Designing a minibinder against a sigma-70 region 2 domain protein

The target is an RNA polymerase sigma-70 region 2 domain-containing protein from the Parcubacteria group: MSSFDENNISERKLVREAAVNQTARQQLRKELLPYVVRATKEFMQSRDISKHRERELVEVGMASFNRIFNIYLKNSGDRDDEEGHFYAYYIWWMRQAIVAYLK

The starting binder has 81 residues: MSEKKYRISDESFRRLMRIQDLLEKEIDEVKRSNPKLAKAIEESMDDINQALFDAFIKDKSDEEIFEVFREQIRRLEEAAR

The site is mostly helical. Binder helix 1 lies across target Tyr35, Ala39, Ile91 and Trp92 and meets three target arginines, Arg38, Arg47 and Arg95. Binder helix 2 covers target His85, Tyr89, Trp92 and Trp93. All structures and outcomes here come from computation, not measurement. Each step makes changes to the running best, initially the starting design.

Step 1. Arg14Lys changes a helix 1 residue near the like charge of target Arg38, and Leu52Tyr a helix 2 residue against target Trp92. The model says the pair weakens the interface, so it is dropped. Tyr52 still touches Trp92 and Lys14 presumably still repels Arg38, while binder Asp21 loses its salt bridge to target Arg47. Neither change can be blamed alone.

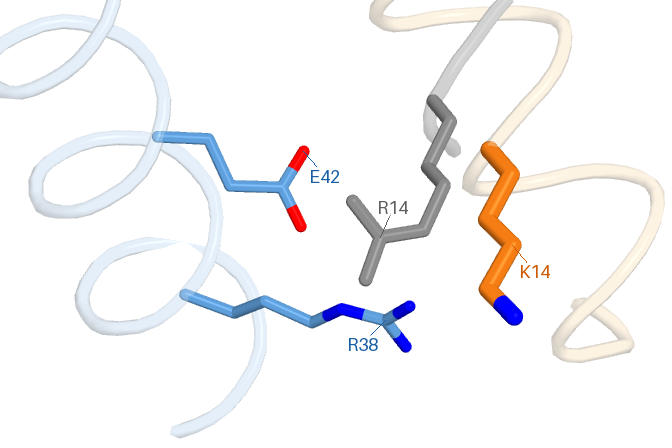
Arg14Lys near target Arg38 and Glu42, with the old side chain gray, the new one orange and target residues blue. Throughout, dashed lines are the polar contacts of just the one model drawn; some don't hold up in repeat predictions, and the text doesn't count them.

Step 2. Lys5Ser alters a loop residue with no lasting contact, Glu24Leu replaces helix 1's salt bridges to target Arg47 and Arg95, and Phe53His alters helix 2's packing against target Ala88, Tyr89 and Trp92. With these in the sequence, predicted affinity is far lower, and they are discarded. No reliable bound arrangement emerges. Losing the acid and making the ring more polar could both contribute.

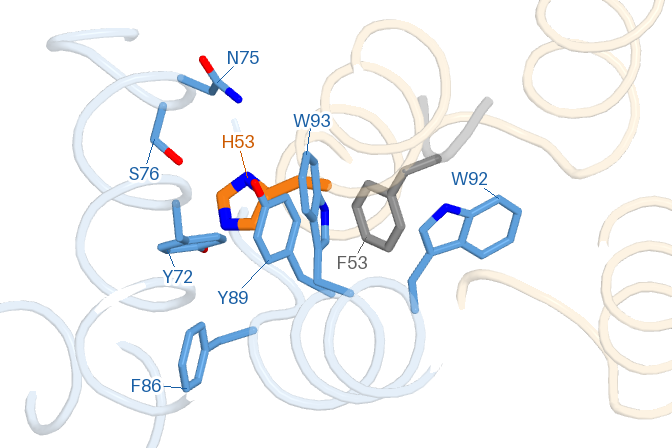
Phe53His, overlaid on the earlier pose, with target Tyr89, Trp92 and Trp93.

Step 3. Lys4Tyr and Lys5Gln change loop residues without steady partners. Gln20Tyr replaces a helix 1 residue that lies against target Trp92 and Arg95 and hydrogen-bonds to the Trp92 backbone. The predicted interface is far worse than that of the running best, which stays. The binder cannot be placed confidently, perhaps because tyrosine is too bulky to reproduce glutamine's bond.

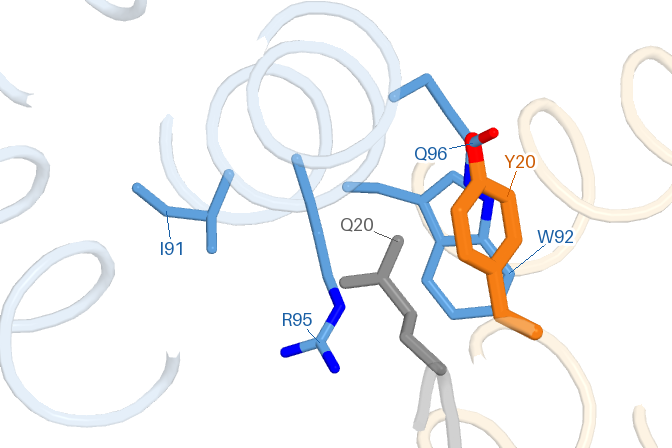
Gln20Tyr, overlaid on the earlier pose, with target Trp92, Arg95 and Gln96.

Step 4. Arg7Lys changes a loop residue that grazes target Asn7, Glu11 and Tyr35, while Gln20Arg and Leu52His change two partners of target Trp92. The computed verdict is much worsened binding, and nothing is kept. There is no trustworthy pose to inspect, but arginine at binder position 20 would plausibly repel target Arg95.

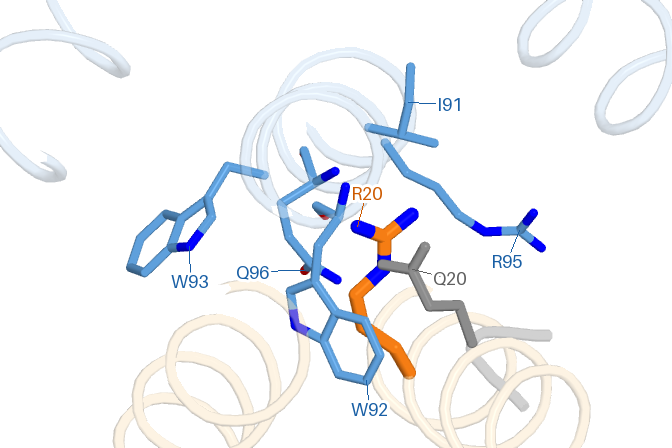
Gln20Arg, overlaid on the earlier pose, with target Ile91, Trp92 and Arg95.

Step 5. Tyr6Phe changes a loop contact with target Glu83. In helix 1, Leu16Val trims a contact with target Ala88, Ile91 and Trp92, and Met17Ala one with target Ala39, Glu42 and Phe43. This binder is expected to bind about as avidly as the running best, which stays. Phe6 moves to target Glu11 and Tyr87, Val16 keeps Ile91 and Trp92, and Ala17 only brushes target Arg95. New hydrogen bonds from helix 2 may offset the lost packing.

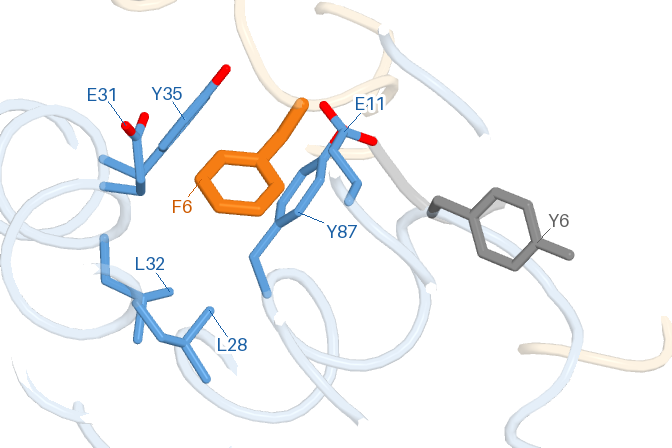
Tyr6Phe, with the old binder overlaid on the new pose, near target Glu11, Tyr35 and Tyr87.

Step 6. Lys5Thr in the loop and Glu42Asp in helix 2 change binder residues with no persistent target contact. The model says they leave the interface about as strong, and they are not carried forward. Neither new residue engages the target, which probably explains the result.

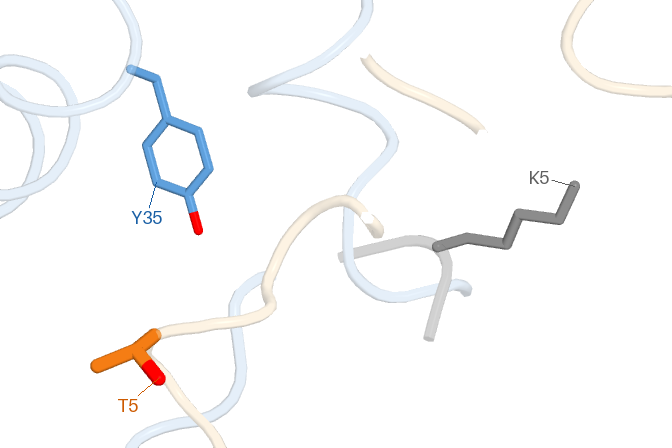
Lys5Thr, with the old binder overlaid on the new pose, near target Tyr35.

Step 7. Lys4Glu changes a free loop residue, Glu24Arg reverses the charge facing target Arg47 and Arg95, and Phe53Leu replaces the ring against target Ala88, Tyr89 and Trp92. Once these are in, predicted affinity falls sharply, so they are dropped. Arg24 hydrogen-bonds to target Gln96 in place of the salt bridges, and Leu53 no longer reaches Ala88. As in step 2, either position could be responsible.

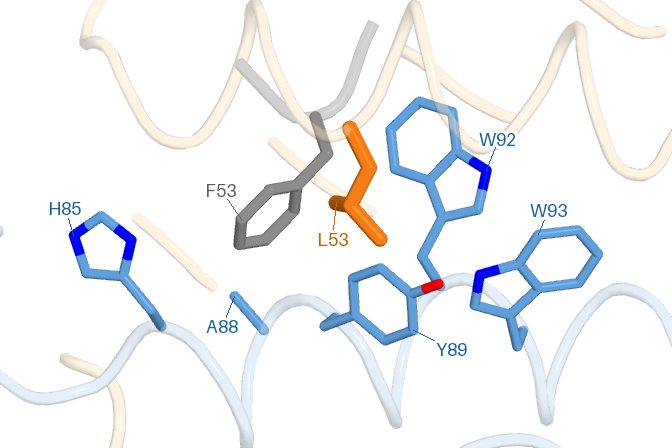
Phe53Leu with target Ala88, Tyr89 and Trp92.

Step 8. Arg7Lys, at the light loop contact with target Asn7, Glu11 and Tyr35, comes with Glu24Leu, at the bridges to target Arg47 and Arg95. The modelled interface is far poorer than that of the running best, and both are discarded. No dependable pose is found. Since Arg7Lys preserves charge, losing the acid is the likelier cause, though neither change is tested alone.

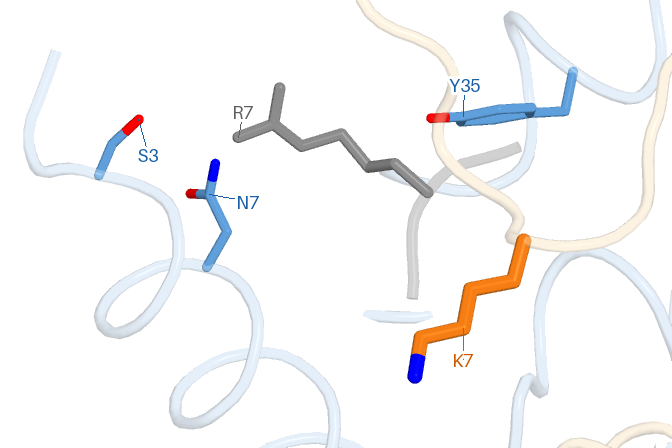
Arg7Lys, overlaid on the earlier pose, with target Ser3, Asn7 and Tyr35.

Step 9. Arg7Leu alters the same loop contact, and Phe13Val shrinks a helix 1 residue nestled among target Tyr35, Arg38, Ala39 and Ile91. The predicted verdict is worsened binding, so the running best stands. Leu7 gains a backbone hydrogen bond to Tyr35 and rests against target Gly84 and Tyr87, but Val13 reaches only Arg38 and Ala39. The missing ring seems to outweigh the loop's gains.

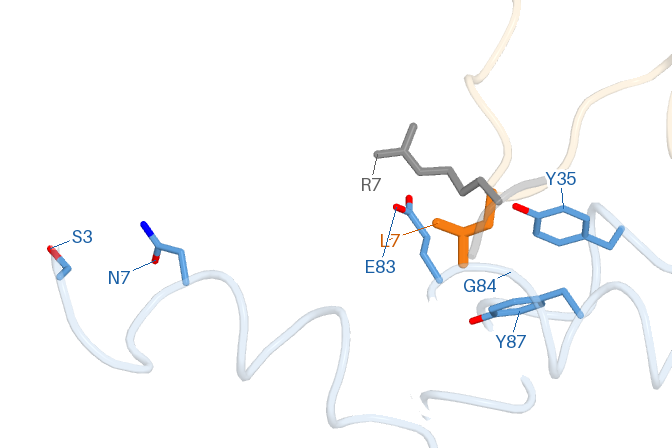
Arg7Leu with target Tyr35, Gly84 and Tyr87.

Step 10. In helix 1, Arg14Met replaces the charge near target Arg38, Leu16Ile reshapes a contact with target Ala88, Ile91 and Trp92, and Asp21Thr replaces salt bridges to target Arg47 and Arg95. This binder is predicted to bind more avidly and becomes the running best. Met14 lies against target Glu42, Ile16 keeps Ala88 and Trp92, and Thr21 hydrogen-bonds to Arg95. Relief of the repulsion that lysine retained in step 1 is a plausible reason, but the three changes share the credit.

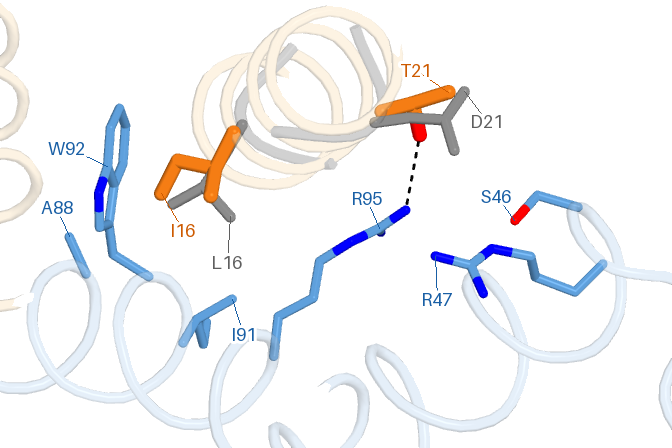
Leu16Ile and Asp21Thr with target Arg47, Ala88, Trp92 and Arg95.

Step 11. Ile8Val shortens a loop residue against target Tyr35 and Ala88, and Met17Glu puts an acid where methionine touches target Ala39 and Glu42. The model says the pair strengthens the interface, and both are carried forward. Val8 adds target Tyr87 and Ile91 to its contacts. Glu17 forms a salt bridge with target Arg95, hydrogen-bonds to target Ser46 and lies along target Glu42 and Phe43. Better charge pairing and a snugger loop may both help.

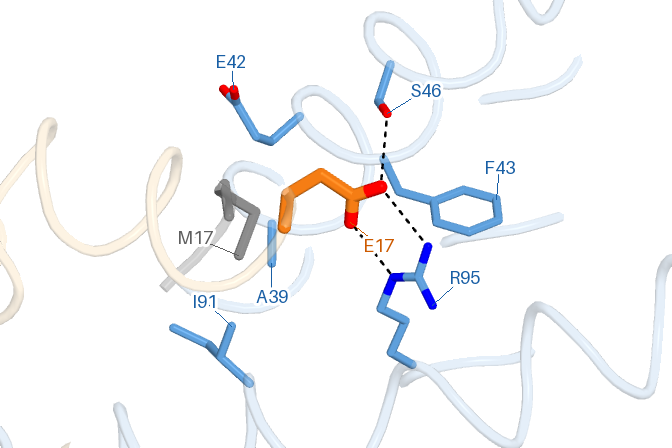
Met17Glu with target Glu42, Phe43, Ser46 and Arg95.

Step 12. In helix 2, Met45Ser changes a residue that skims target Gln96, and Asn49Thr one that hydrogen-bonds to target Trp92 through both side chain and backbone and touches target Trp93. With both in place, predicted affinity is lower, and neither is kept. Ser45 still skims Gln96, while Thr49 trades the side-chain bond to Trp92 for one to Gln96, apparently a poor exchange.

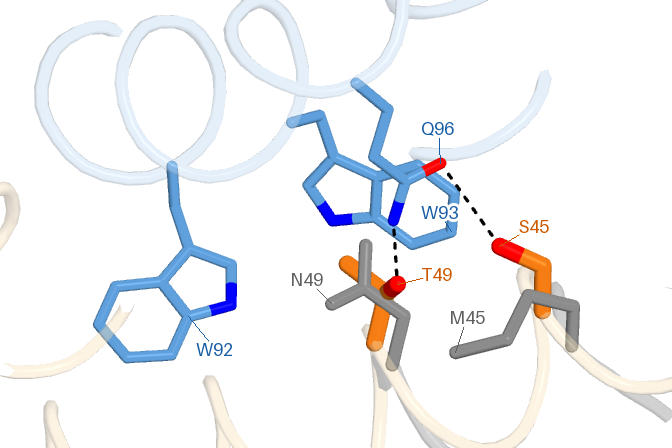
Asn49Thr and Met45Ser with target Trp92, Trp93 and Gln96.

Step 13. Arg7Pro replaces a residue that now bridges to target Glu11, touches target Tyr87 and bonds through its backbone to target Tyr35. Lys31Glu changes a helix 1 residue without a steady partner, and Asn49Thr again alters the link to target Trp92. The predicted interface is far worse than that of the running best, which stays. Pro7 merely rests on Tyr35, Thr49 loses its bonds to Trp92, and helix 1 sheds contacts. Loosening the loop probably adds to the cost at position 49.

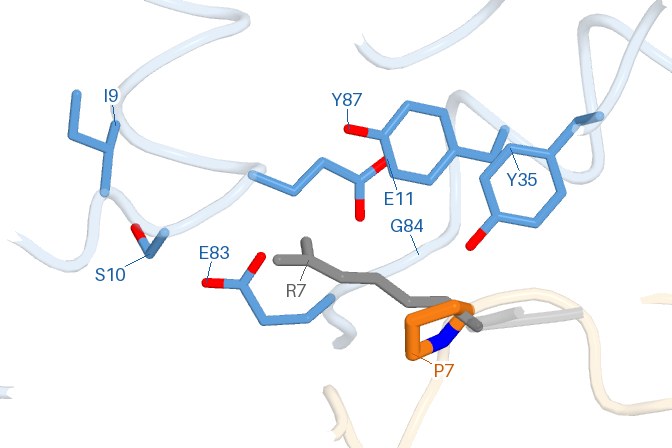
Arg7Pro with target Glu11, Tyr35 and Tyr87.

Step 14. In helix 2, Gln50Tyr replaces a hydrogen-bond partner of target Asn75 and Tyr89, and Ile57Thr a residue against target His85. The computed verdict is greatly worsened binding, and both are dropped. Tyr50 keeps its neighbours but not the bonds, and Thr57 hardly reaches His85. Both losses may matter, as may reduced helix 1 packing on target Glu42 and Phe43.

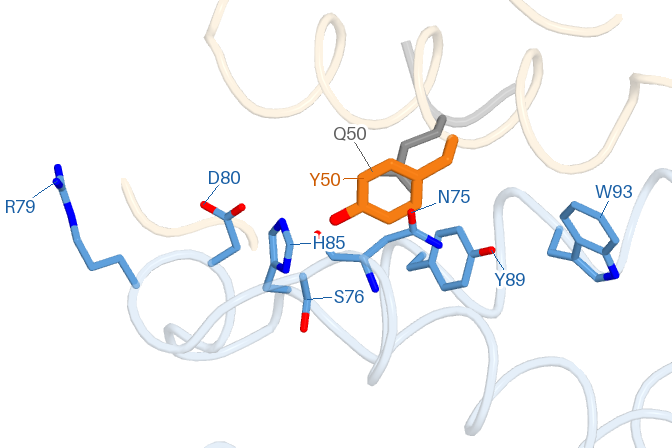
Gln50Tyr with target Asn75, His85 and Tyr89.

Step 15. Arg7Pro, at the loop's link to target Glu11, Tyr35 and Tyr87, joins Asn49Thr and Phe56Leu, both at helix 2 contacts with target Trp92. This binder is expected to bind far less avidly than the running best and is discarded. Leu56 still touches Trp92, but Thr49 lacks the side-chain bond to it, and Pro7 makes only packing contacts. As in step 13, proline's lack of a charge and a backbone NH may be costly.

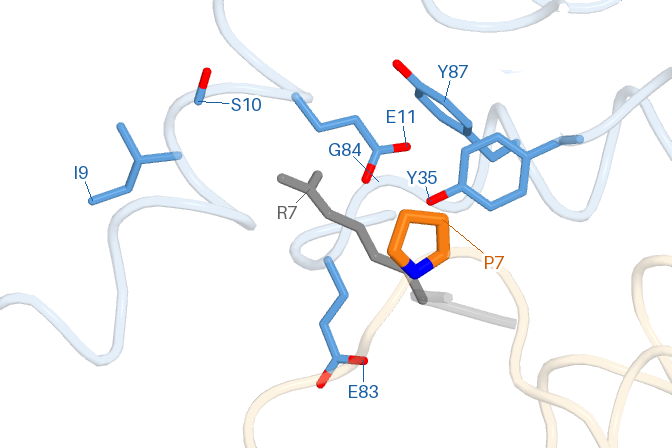
Arg7Pro beside target Glu11, Tyr35, Gly84 and Tyr87.

Step 16. Arg7His changes the partner of target Glu11, Gln20Asn shortens the residue bonded to the target Trp92 backbone, and Asp46Arg reverses a helix 2 charge paired with target Arg67. The model says these weaken the interface, so none is kept. His7 retains only target Tyr87, Asn20 only target Arg95, and Arg46 just grazes target Ile71 and Trp93. Each loses a polar link, so the cost may be shared.

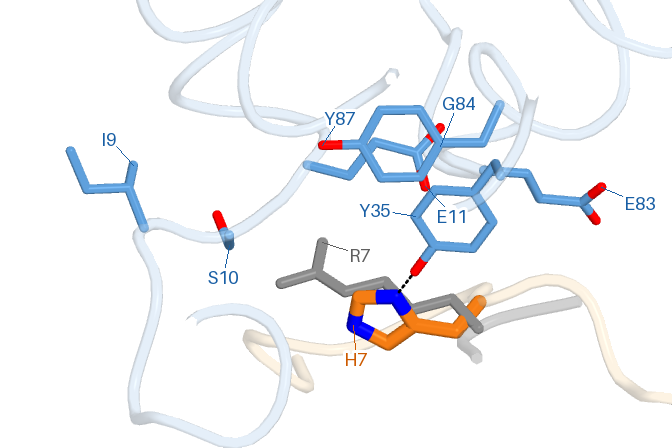
Arg7His with target Glu11, Tyr35 and Tyr87.

Step 17. Met14Lys changes the residue against target Glu42, and Asn49Thr the one bonded to target Trp92. Once both are in, predicted affinity is much lower, and they are dropped. Lys14 puts positive charge back beside target Arg38, and Thr49 bonds to target Gln96 instead of Trp92. The steeper fall than in step 12 is consistent with renewed repulsion.

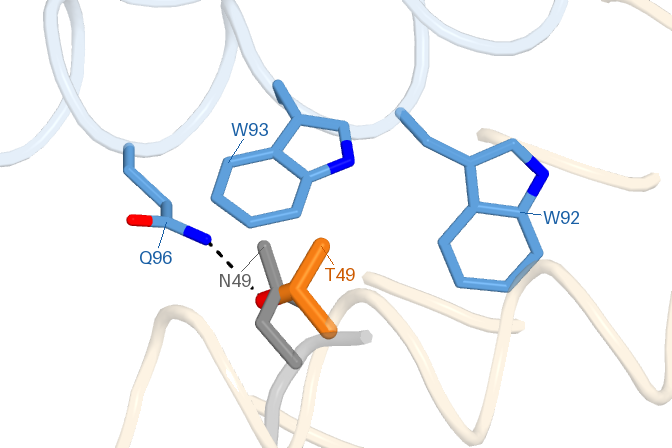
Asn49Thr with target Trp92, Trp93 and Gln96.

Step 18. Leu22Arg changes a helix 1 residue with no regular contact, and Phe56Leu replaces a ring against target Trp92. The predicted interface is about equal to that of the running best, which stays. Arg22 finds no partner, Leu56 keeps the contact, and binder Leu52 also settles against Trp92. Leucine seems sufficient here, which points to the other two changes in step 15.

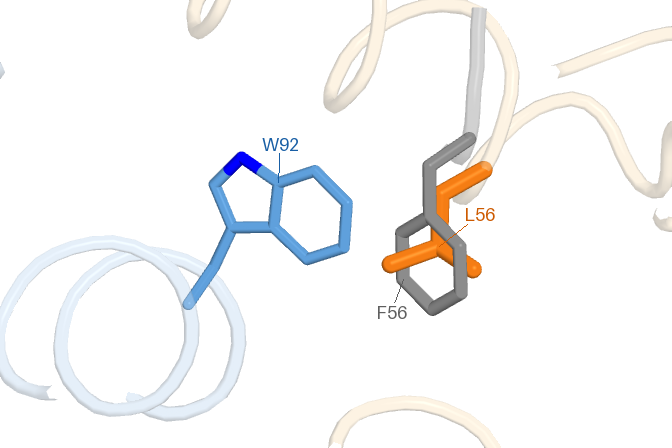
Phe56Leu with target Trp92.

The best design overall comes from step 11 and carries Ile8Val, Arg14Met, Leu16Ile, Met17Glu and Asp21Thr. Its interface is confidently modelled, and it is predicted to bind better than the start: MSEKKYRVSDESFMRIERIQTLLEKEIDEVKRSNPKLAKAIEESMDDINQALFDAFIKDKSDEEIFEVFREQIRRLEEAAR

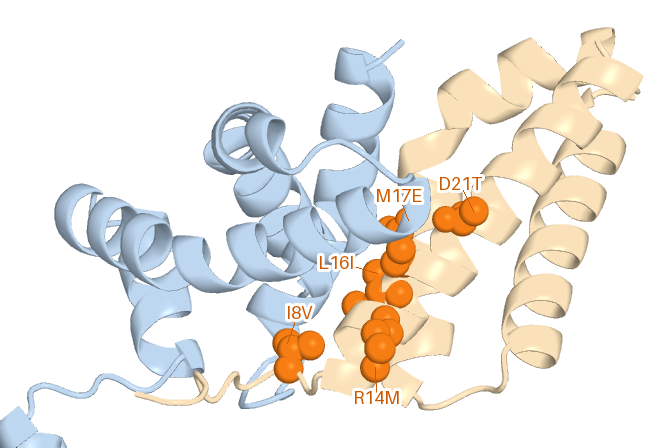
The whole final complex, with the target pale blue, the binder pale orange and side chains that differ from the start as orange spheres.

The predictions favor a binder that surrounds target Trp92 with hydrophobic side chains at positions 16, 53 and 56 and with the hydrogen-bonding amides of Gln20 and Asn49. They favor phenylalanine at binder positions 13 and 53, though leucine serves at 56. Binder Gln50 bonds to target Asn75 and Tyr89, while in the loop Arg7 pairs with target Glu11 and a compact Val8 tucks against target Tyr35.

The target's arginines appear to want acids opposite them: binder Glu17 and Glu24 for Arg95, and Asp46 for Arg67. A neutral residue suits binder position 14, and threonine can replace the acid at 21. Because changes come in groups, these preferences are inferences. On that basis, the predictions favor avoiding positive charge at binder positions 14, 20, 24 and 46, proline at 7, and replacements that give up the amide hydrogen bonds at 20, 49 and 50.